Designing an antibody Fv against the archaeal UPF0235 protein LFW1441_00406

Target sequence: MRFVVRVTPNAKETAFFMRDGVFCCRLKAKPLEGKANRELEETLSEALGKKVKIVRGAKSREKTCETDANEDDLKKIFDAGVAEPGQKGQ

Starting Fv: VH: QVQLVQSGAEVKKPGSSVKVSCKASGGTSGISRFSWVRQAPGQGLEWMGGININEDTTNYAQKFQGRVTITADESSAYMELSSLRSEDTAVYYCATDTPYIVSRFFAYWGQGTLVTVSS VL: DIQMTQSPSTLSASVGDRVTITCRASQNIGDDLAWYQQKPGKAPNLLIYKASYLETGVPSRFSGSGSGTEFTLTISSLQPDDLATYYCQQYRLPITFGQGTKVEVK

Co-folded model of the target and the binder:
């Protein structure tokens, strides 16, 4: 299936989360082209256990990805956590 | 898979301190949070506190504030409990969330460390 | 602090029975809730997170439901391997657990 991810590069940690119904991620990679895209594909593929590729928006903060994972698999990763931002501690 | 291995059992006298270590190995690159949970004999689970190693922040349960210190490096966490009493006799677990997920549920647990406090 | 209250404290059921364990929060926690299984002498094992998402490798006879203040863990057909104590956990700060439900198989 195809899905959109909003990306924030140059973060302190790599993390996947949901904000206002949108799949979001923070990536450690600097805002250098290519590095953030590789990190997204590698880390999200690892988290899902299925290959993830960027198919549109390689230069955009909003990237279209493709995977063999289903929507429930995506929700198990993106919707698992606590709300962002404003949470203190852990 | 992430594995958490804790330091060995300890026997302590009242009034002393204990420091328990927890080392993470296997797919650890996405780990950013460690928590400590204890369980007294025959009792339930009790969260003591946790650390986010990327944000350099700690949170402690009010019951342990002032007696517990949680520290970490990239792959290990440490919990020190001071002014030990007999009611601190428990199994102490370290735990982490799922890598790459900002959460506070615990996907991975250490094997537990028995700390016995007796005179 | 958010108090979590489980019921029952102890439950005895036959193999094949449908088992339901309830967890109530003292205030609204949305779906920020996890369930754990703990067998004697072992660390807890994650079953369910976000109230209803089944952790990888957990048998499909386990399910979770609820939101807000009332949550349930259901075992659709109790098996002998399900002998354990079950804990709910809310994951806002500070983290708190329910007191546990011991499940015994007749």
């Amino acid at each position: 299936m195809r899905f959109v991810v909003r990306v924030t590069p140059n973060a302190k940690e790599t993390a996947f989360f949901m904000r206002d119904g949108v799949f979001c991620c923070r990536l450690k990679a600097k805002p250098l082209e290519g590095k953030a895209n590789r990190e997204l594909e590698e880390t999200l593929s690892e988290a899902l256990g299925k290959k993830v590729k960027i198919v549109r928006g390689a230069k955009s903060r909003e990237k279209t990805c493709e995977t063999d994972a289903n929507e429930d698999d995506l929700k198990k990763i993106f919707d698992a956590g606590v709300a962002e931002p404003g949470q203190k501690g852990q | 898979q992430v594995q958490l291995v804790q330091s060995g059992a300890e026997v302590k006298k009242p009034g002393s301190s204990v420091k328990v270590s927890c080392k993470a190995s296997g797919g650890t690159s996405g780990i950013s949070r460690f928590s400590w949970v204890r369980q007294a004999p025959g009792q339930g689970l009790e969260w003591m506190g946790g650390i986010n190693i990327n944000e350099d922040t700690t949170n402690y349960a009010q019951k342990f504030q002032g007696r517990v210190t949680i520290t970490a490096d990239e792959s290990s966490a440490y919990m020190e409990l001071s002014s030990l009493r007999s009611e601190d006799t428990a199994v102490y677990y370290c735990a982490t969330d799922t890598p790459y997920i900002v959460s506070r549920f615990f996907a991975y647990w250490g094997q537990g460390t028995l700390v016995t406090v007796s005179s | 602090d958010i108090q979590m209250t489980q019921s029952p404290s102890t439950l005895s059921a036959s193999v094949g029975d449908r088992v339901t364990i309830t967890c109530r929060a003292s205030q609204n926690i949305g779906d920020d809730l996890a369930w754990y299984q703990q067998k004697p002498g072992k660390a807890p094992n994650l079953l369910i997170y976000k109230a209803s998402y089944l952790e990888t490798g957990v048998p499909s006879r386990f399910s979770g439901s609820g939101s807000g203040t009332e949550f349930t863990l259901t075992i659709s057909s109790l098996q002998p391997d399900d002998l354990a104590t079950y804990y709910c956990q809310q994951y806002r700060l500070p983290i708190t657990f329910g007191q546990g439900t011991k499940v015994e198989v007749k």

The site spans target residues E13 to F16, helix residues T43 and E46, and the stretch from K76 to Q90. CDR-H3 lies across the middle, CDR-H1 and CDR-H2 gather around E13, and the light chain meets K76 to V82. Binder residues are marked HC (heavy chain) or LC (light chain) and numbered sequentially along each chain; unmarked residues are the target's. All structures and binding effects are computed, and none has been tested experimentally.

Step 1 is HC V102→S in CDR-H3, where valine rests against A15 and shares a backbone hydrogen bond with V82. Predicted binding is enhanced, and this becomes the working design. Serine keeps the backbone bond and adds a hydrogen bond to E13, which may outweigh the loss of light chain contacts with G81 and V82.

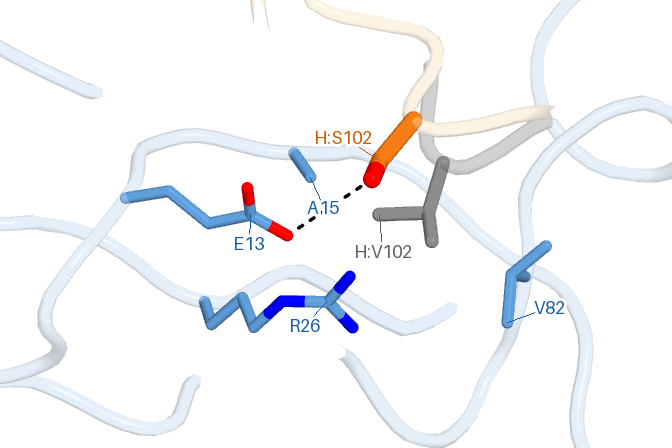
HC V102→S, with the old side chain gray, the new one orange, and target E13, A15, R26 and V82 blue. The close-ups each come from a single predicted structure, whose polar contacts are dashed; only those that persist from model to model count as bonds in the text.

Step 2 is HC N52→Y + HC N59→W + HC Y100→H + HC I101→F. The asparagines graze E13 and K88, respectively. The tyrosine lies against T14, F16, T43 and E46, and the isoleucine against I77 and A80. The change seems to hurt predicted binding badly. No reliable pose emerges, though disturbed CDR-H3 packing is a plausible cause.

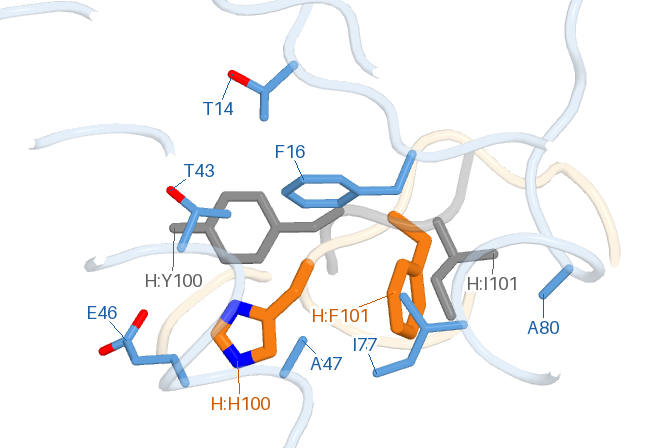
HC Y100→H + HC I101→F near F16, T43, E46, I77 and A80.

Step 3 is HC D56→G, at a CDR-H2 position with no lasting target contact. This variant is predicted to bind about the same and is not kept. Glycine also stays clear of the target, which probably explains the indifference.

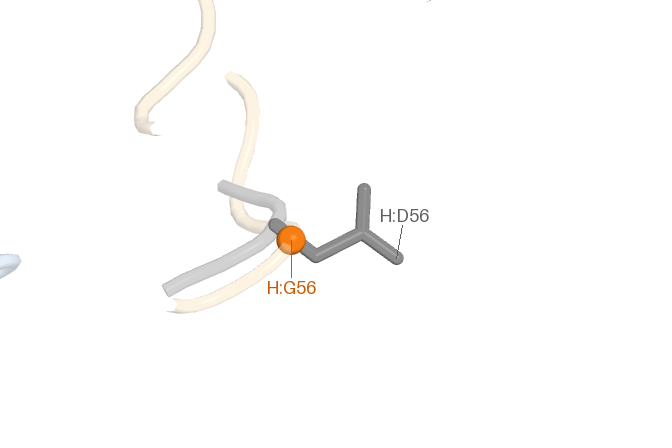
HC D56→G, with no target residue near enough to draw.

Step 4 is HC Y100→N. Besides its packing, the tyrosine hydrogen-bonds to E46 and pairs backbones with F16. Modeled binding is greatly diminished. The complex cannot be placed with confidence; a small amide likely cannot cover the surface that the ring does.

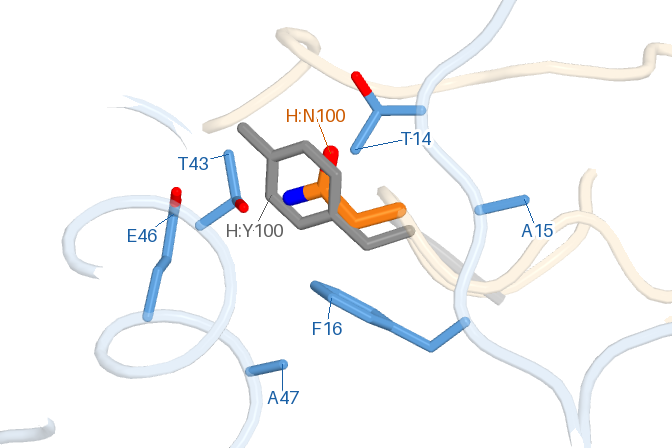
HC Y100→N near T14, F16, T43 and E46.

Step 5 is HC N54→D + HC I101→T + LC R92→E + LC L93→H. The asparagine hydrogen-bonds to E13, the isoleucine meets I77 and A80, the arginine has no steady partner, and the leucine touches K88. The model suggests these replacements hurt severely. The pose is uncertain, so repulsion from E13 and reduced hydrophobic packing are only candidate explanations.

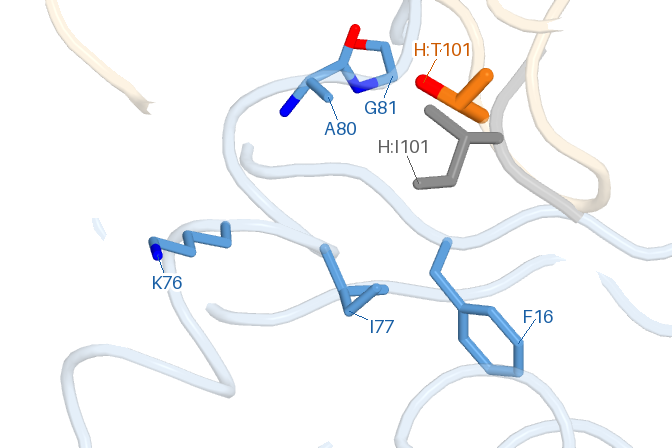
HC I101→T, overlaid on the earlier pose, near I77 and A80.

Step 6 is HC E55→D + HC I101→K + HC F105→L + LC L93→Y. The glutamate forms a salt bridge with K12, the isoleucine and phenylalanine cover the I77 and A80 patch, and the leucine meets K88. This variant is expected to bind far worse. The shorter aspartate only grazes K12, lysine keeps A80 but loses I77, HC L105 loses contact, and the backbone bond to V82 disappears. New hydrogen bonds to Q90, E13 and K28 apparently cannot compensate.

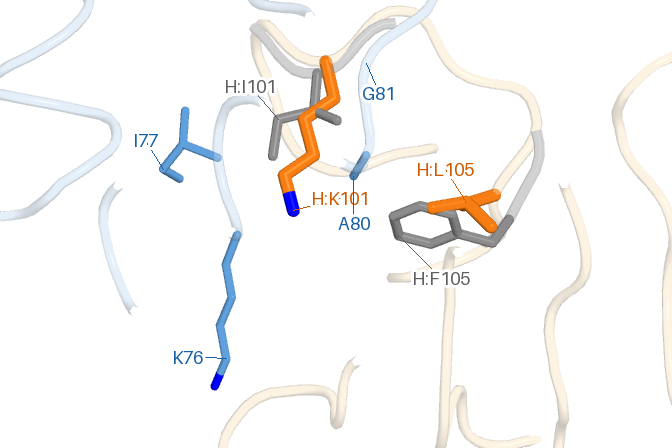
HC I101→K + HC F105→L near K76, I77 and A80.

Step 7 is HC E55→R + HC T58→S + HC F105→M + LC Y53→F. The glutamate pairs with K12, the threonine has no steady contact, the phenylalanine meets A80, and the tyrosine lies along K76 and hydrogen-bonds to D79. Predicted binding is sharply diminished. No dependable pose results. Placing a positive charge by K12 and removing the hydroxyl by D79 could both contribute.

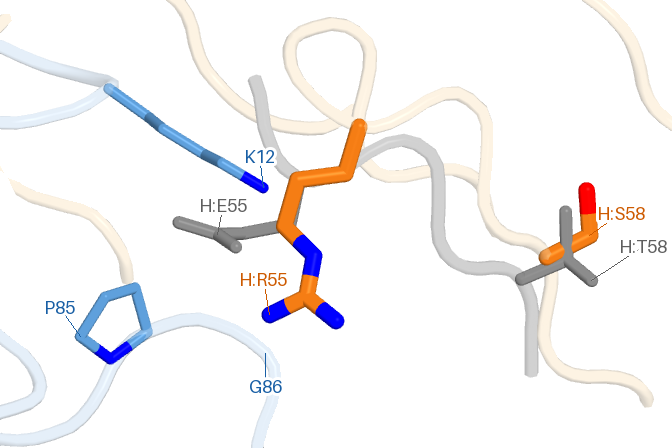
HC E55→R + HC T58→S, overlaid on the earlier pose, near K12, P85 and G86.

Step 8 is HC N52→H + HC D97→N + HC S102→D + LC D31→T. The asparagine brushes E13, the serine bonds to E13 and V82, and neither original aspartate holds the target. The change seems to help predicted binding greatly, and all four replacements enter the working design. HC H52 rests on P85, and HC N54 gains contact with K12. HC D102 keeps the backbone bond, packs against V82 and forms a salt bridge with R26, despite the like charge of nearby E13. That bridge is a plausible contributor, but no replacement is tested alone.

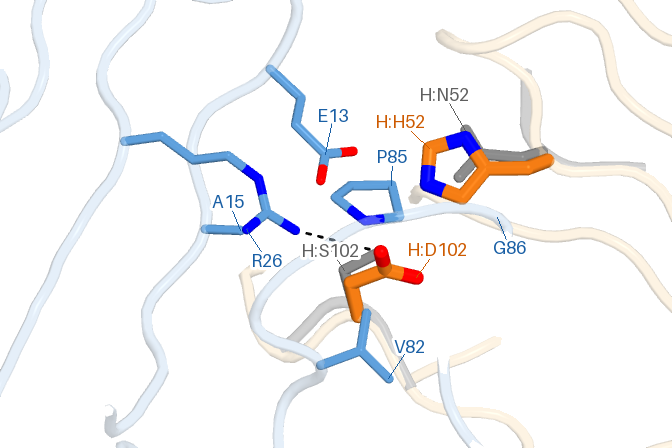
HC S102→D + HC N52→H near E13, R26, V82 and P85.

Step 9 is HC Y100→K, replacing the ring that spans T14, F16, T43 and E46. This variant is predicted to bind far worse. Its placement is unresolved. Lysine could in principle pair with E46, but a flexible charged chain is probably a poor substitute for a flat ring.

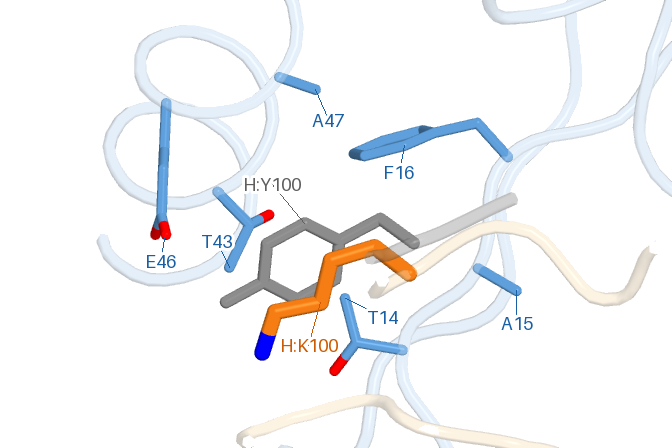
HC Y100→K, overlaid on the earlier pose, near F16, T43 and E46.

Step 10 is HC N54→K + HC I101→W + LC Y53→H + LC R92→Y. The asparagine contacts K12 and E13, the isoleucine I77 and A80, and the tyrosine K76 and D79; the arginine has no steady partner. Computed binding is heavily diminished. Without a trustworthy pose the cause stays open, though tryptophan may crowd the surface around I77.

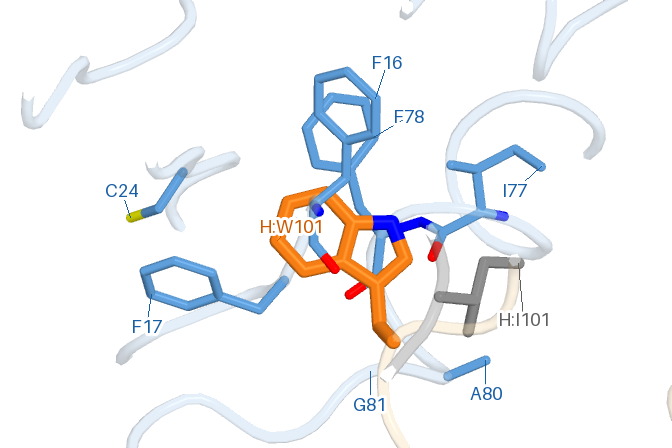
HC I101→W, overlaid on the earlier pose, near F16, I77, F78 and A80.

Step 11 is HC I101→V, trimming the side chain that sits on I77 and A80. The change seems to do little to predicted binding, and isoleucine stays. Valine reaches the same residues, suggesting that a smaller branched hydrophobe suffices.

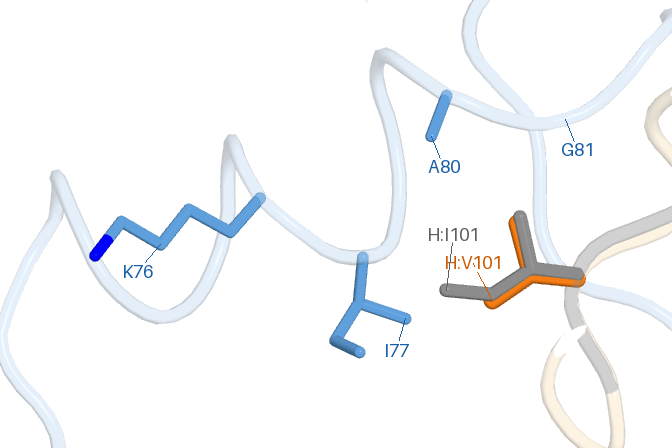
HC I101→V near I77 and A80.

Step 12 is HC Y100→M, exchanging the tyrosine that lies on F16 and bonds to E46. Predicted binding is strongly diminished. Methionine retains F16 and T43 but loses T14 and E46. The pose shifts, rearranging the bonds to E13 and breaking the K12 salt bridge, so hydrophobic character alone appears insufficient.

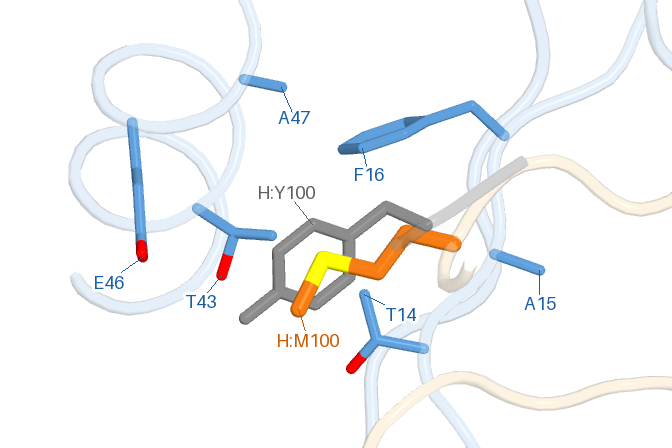
HC Y100→M near T14, F16, T43 and E46.

Step 13 is HC Y100→L, at the same contact with T14, F16, T43 and E46. In the model, this replacement hurts badly. No convincing pose is found, perhaps because leucine offers neither a flat face nor a polar tip for E46.

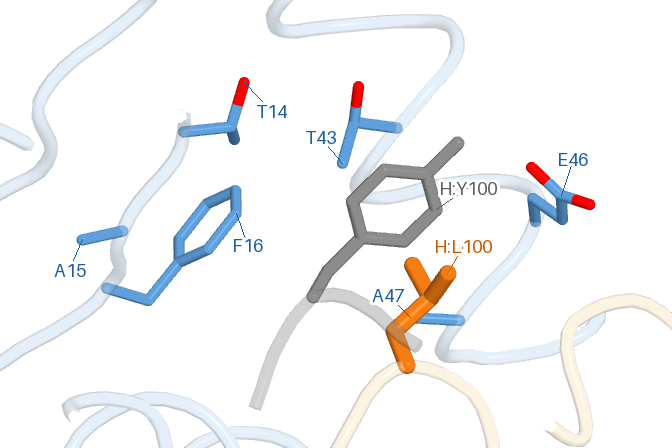
HC Y100→L near T14, F16, T43 and E46.

Step 14 repeats HC Y100→N on the current working design, where the tyrosine's contacts are unchanged. The variant is again predicted to bind far worse. This time a pose is available: asparagine touches F16 and T43 and bonds to the T14 and F16 backbones. It misses E46, and a new salt bridge from HC R104 to E84 apparently cannot make up for the tyrosine.

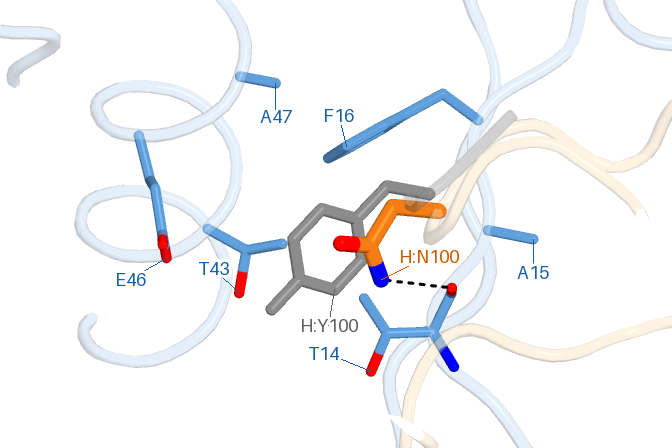
HC Y100→N near T14, F16, T43 and E46.

Step 15 is HC I53→V + HC E55→D + HC D102→P + HC R104→D. The isoleucine has no steady contact, the glutamate pairs with K12, the aspartate pairs with R26, and the arginine skims V82 and G89. Expected binding is greatly diminished. Proline meets A15 and G81 and keeps the V82 backbone bond, while HC V53 and HC D104 hold nothing. The K12 and R26 salt bridges both vanish, which likely costs more than a bridge gained between HC R33 and E13 returns.

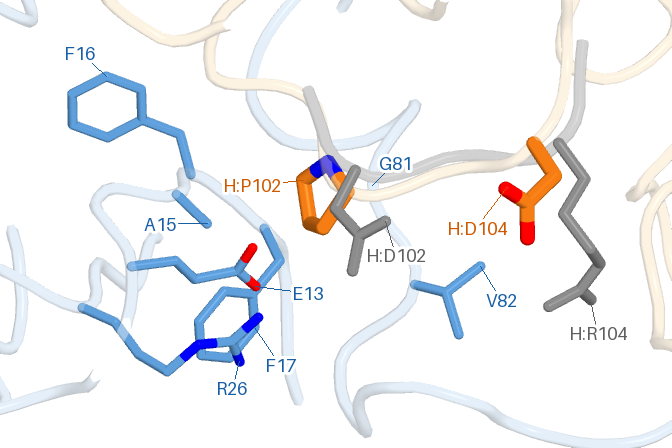
HC D102→P + HC R104→D near A15, R26, G81 and V82.

Step 16 is HC R104→K, where arginine has only glancing contact with V82 and G89. The change seems to help predicted binding and joins the working design. Lysine settles against Q90, although HC D102 loses its packing on V82. The slimmer side chain may fit the target's tail better while keeping the positive charge.

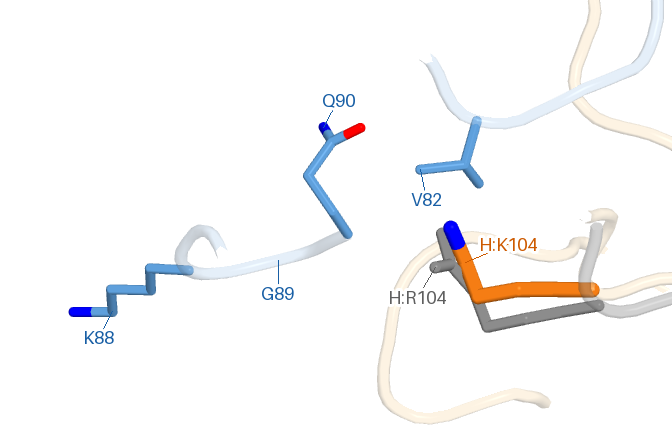
HC R104→K near V82, K88, G89 and Q90.

Step 17 is HC S32→V in CDR-H1, where serine hydrogen-bonds to E13. This variant is predicted to bind far worse. Valine merely brushes E13 and T14, HC N54 loses its E13 bond and K12 contact, and HC H52 leaves P85. The hydroxyl probably helps organize the polar network around E13.

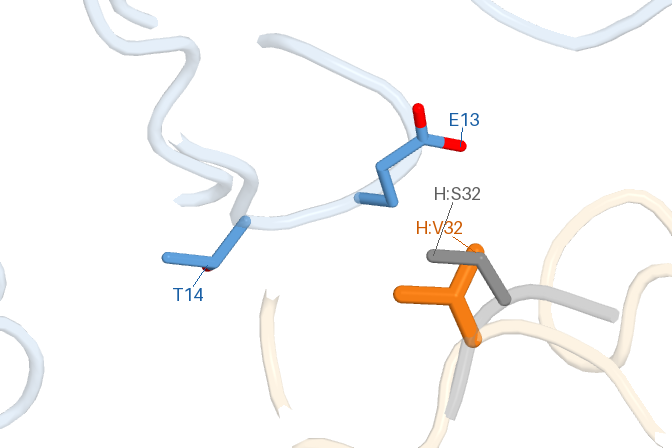
HC S32→V near E13 and T14.

The best design comes from step 16 and carries HC N52→H + HC D97→N + HC V102→D + HC R104→K + LC D31→T. It is predicted to bind far better than the start, with a confidently modeled interface.

Final Fv: VH: QVQLVQSGAEVKKPGSSVKVSCKASGGTSGISRFSWVRQAPGQGLEWMGGIHINEDTTNYAQKFQGRVTITADESSAYMELSSLRSEDTAVYYCATNTPYIDSKFFAYWGQGTLVTVSS VL: DIQMTQSPSTLSASVGDRVTITCRASQNIGTDLAWYQQKPGKAPNLLIYKASYLETGVPSRFSGSGSGTEFTLTISSLQPDDLATYYCQQYRLPITFGQGTKVEVK

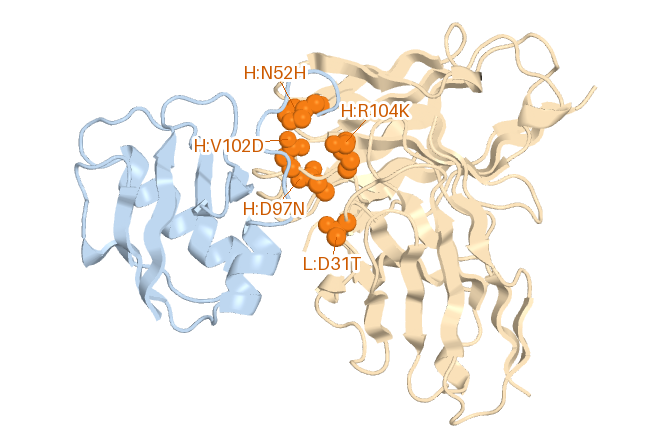
The final complex, with the target pale blue, the binder pale orange, and side chains that differ from the start as orange spheres.

The predictions favor an interface centered on CDR-H3. HC Y100 lays its ring across T14, F16 and T43 and bonds to E46; every substitute tried fares far worse, though none separates the ring's role from the hydroxyl's. HC position 101 suits isoleucine or valine against I77 and A80, with HC F105 alongside. HC position 102 favors a small polar residue, with aspartate facing R26 in the best design, and lysine is preferred to arginine at HC position 104.

Around that center, the favored design offers E13 hydrogen bonds from HC S32, HC H52 and HC N54, pairs HC E55 with K12, and sets LC Y49 and LC Y53 along K76 to A80. The clearest things to avoid are aliphatic or small polar replacements for HC Y100, and valine in place of HC S32. Bulky or polar residues at HC position 101 and loss of the K12 or R26 salt bridges also look unfavorable, though that evidence comes only from combined replacements.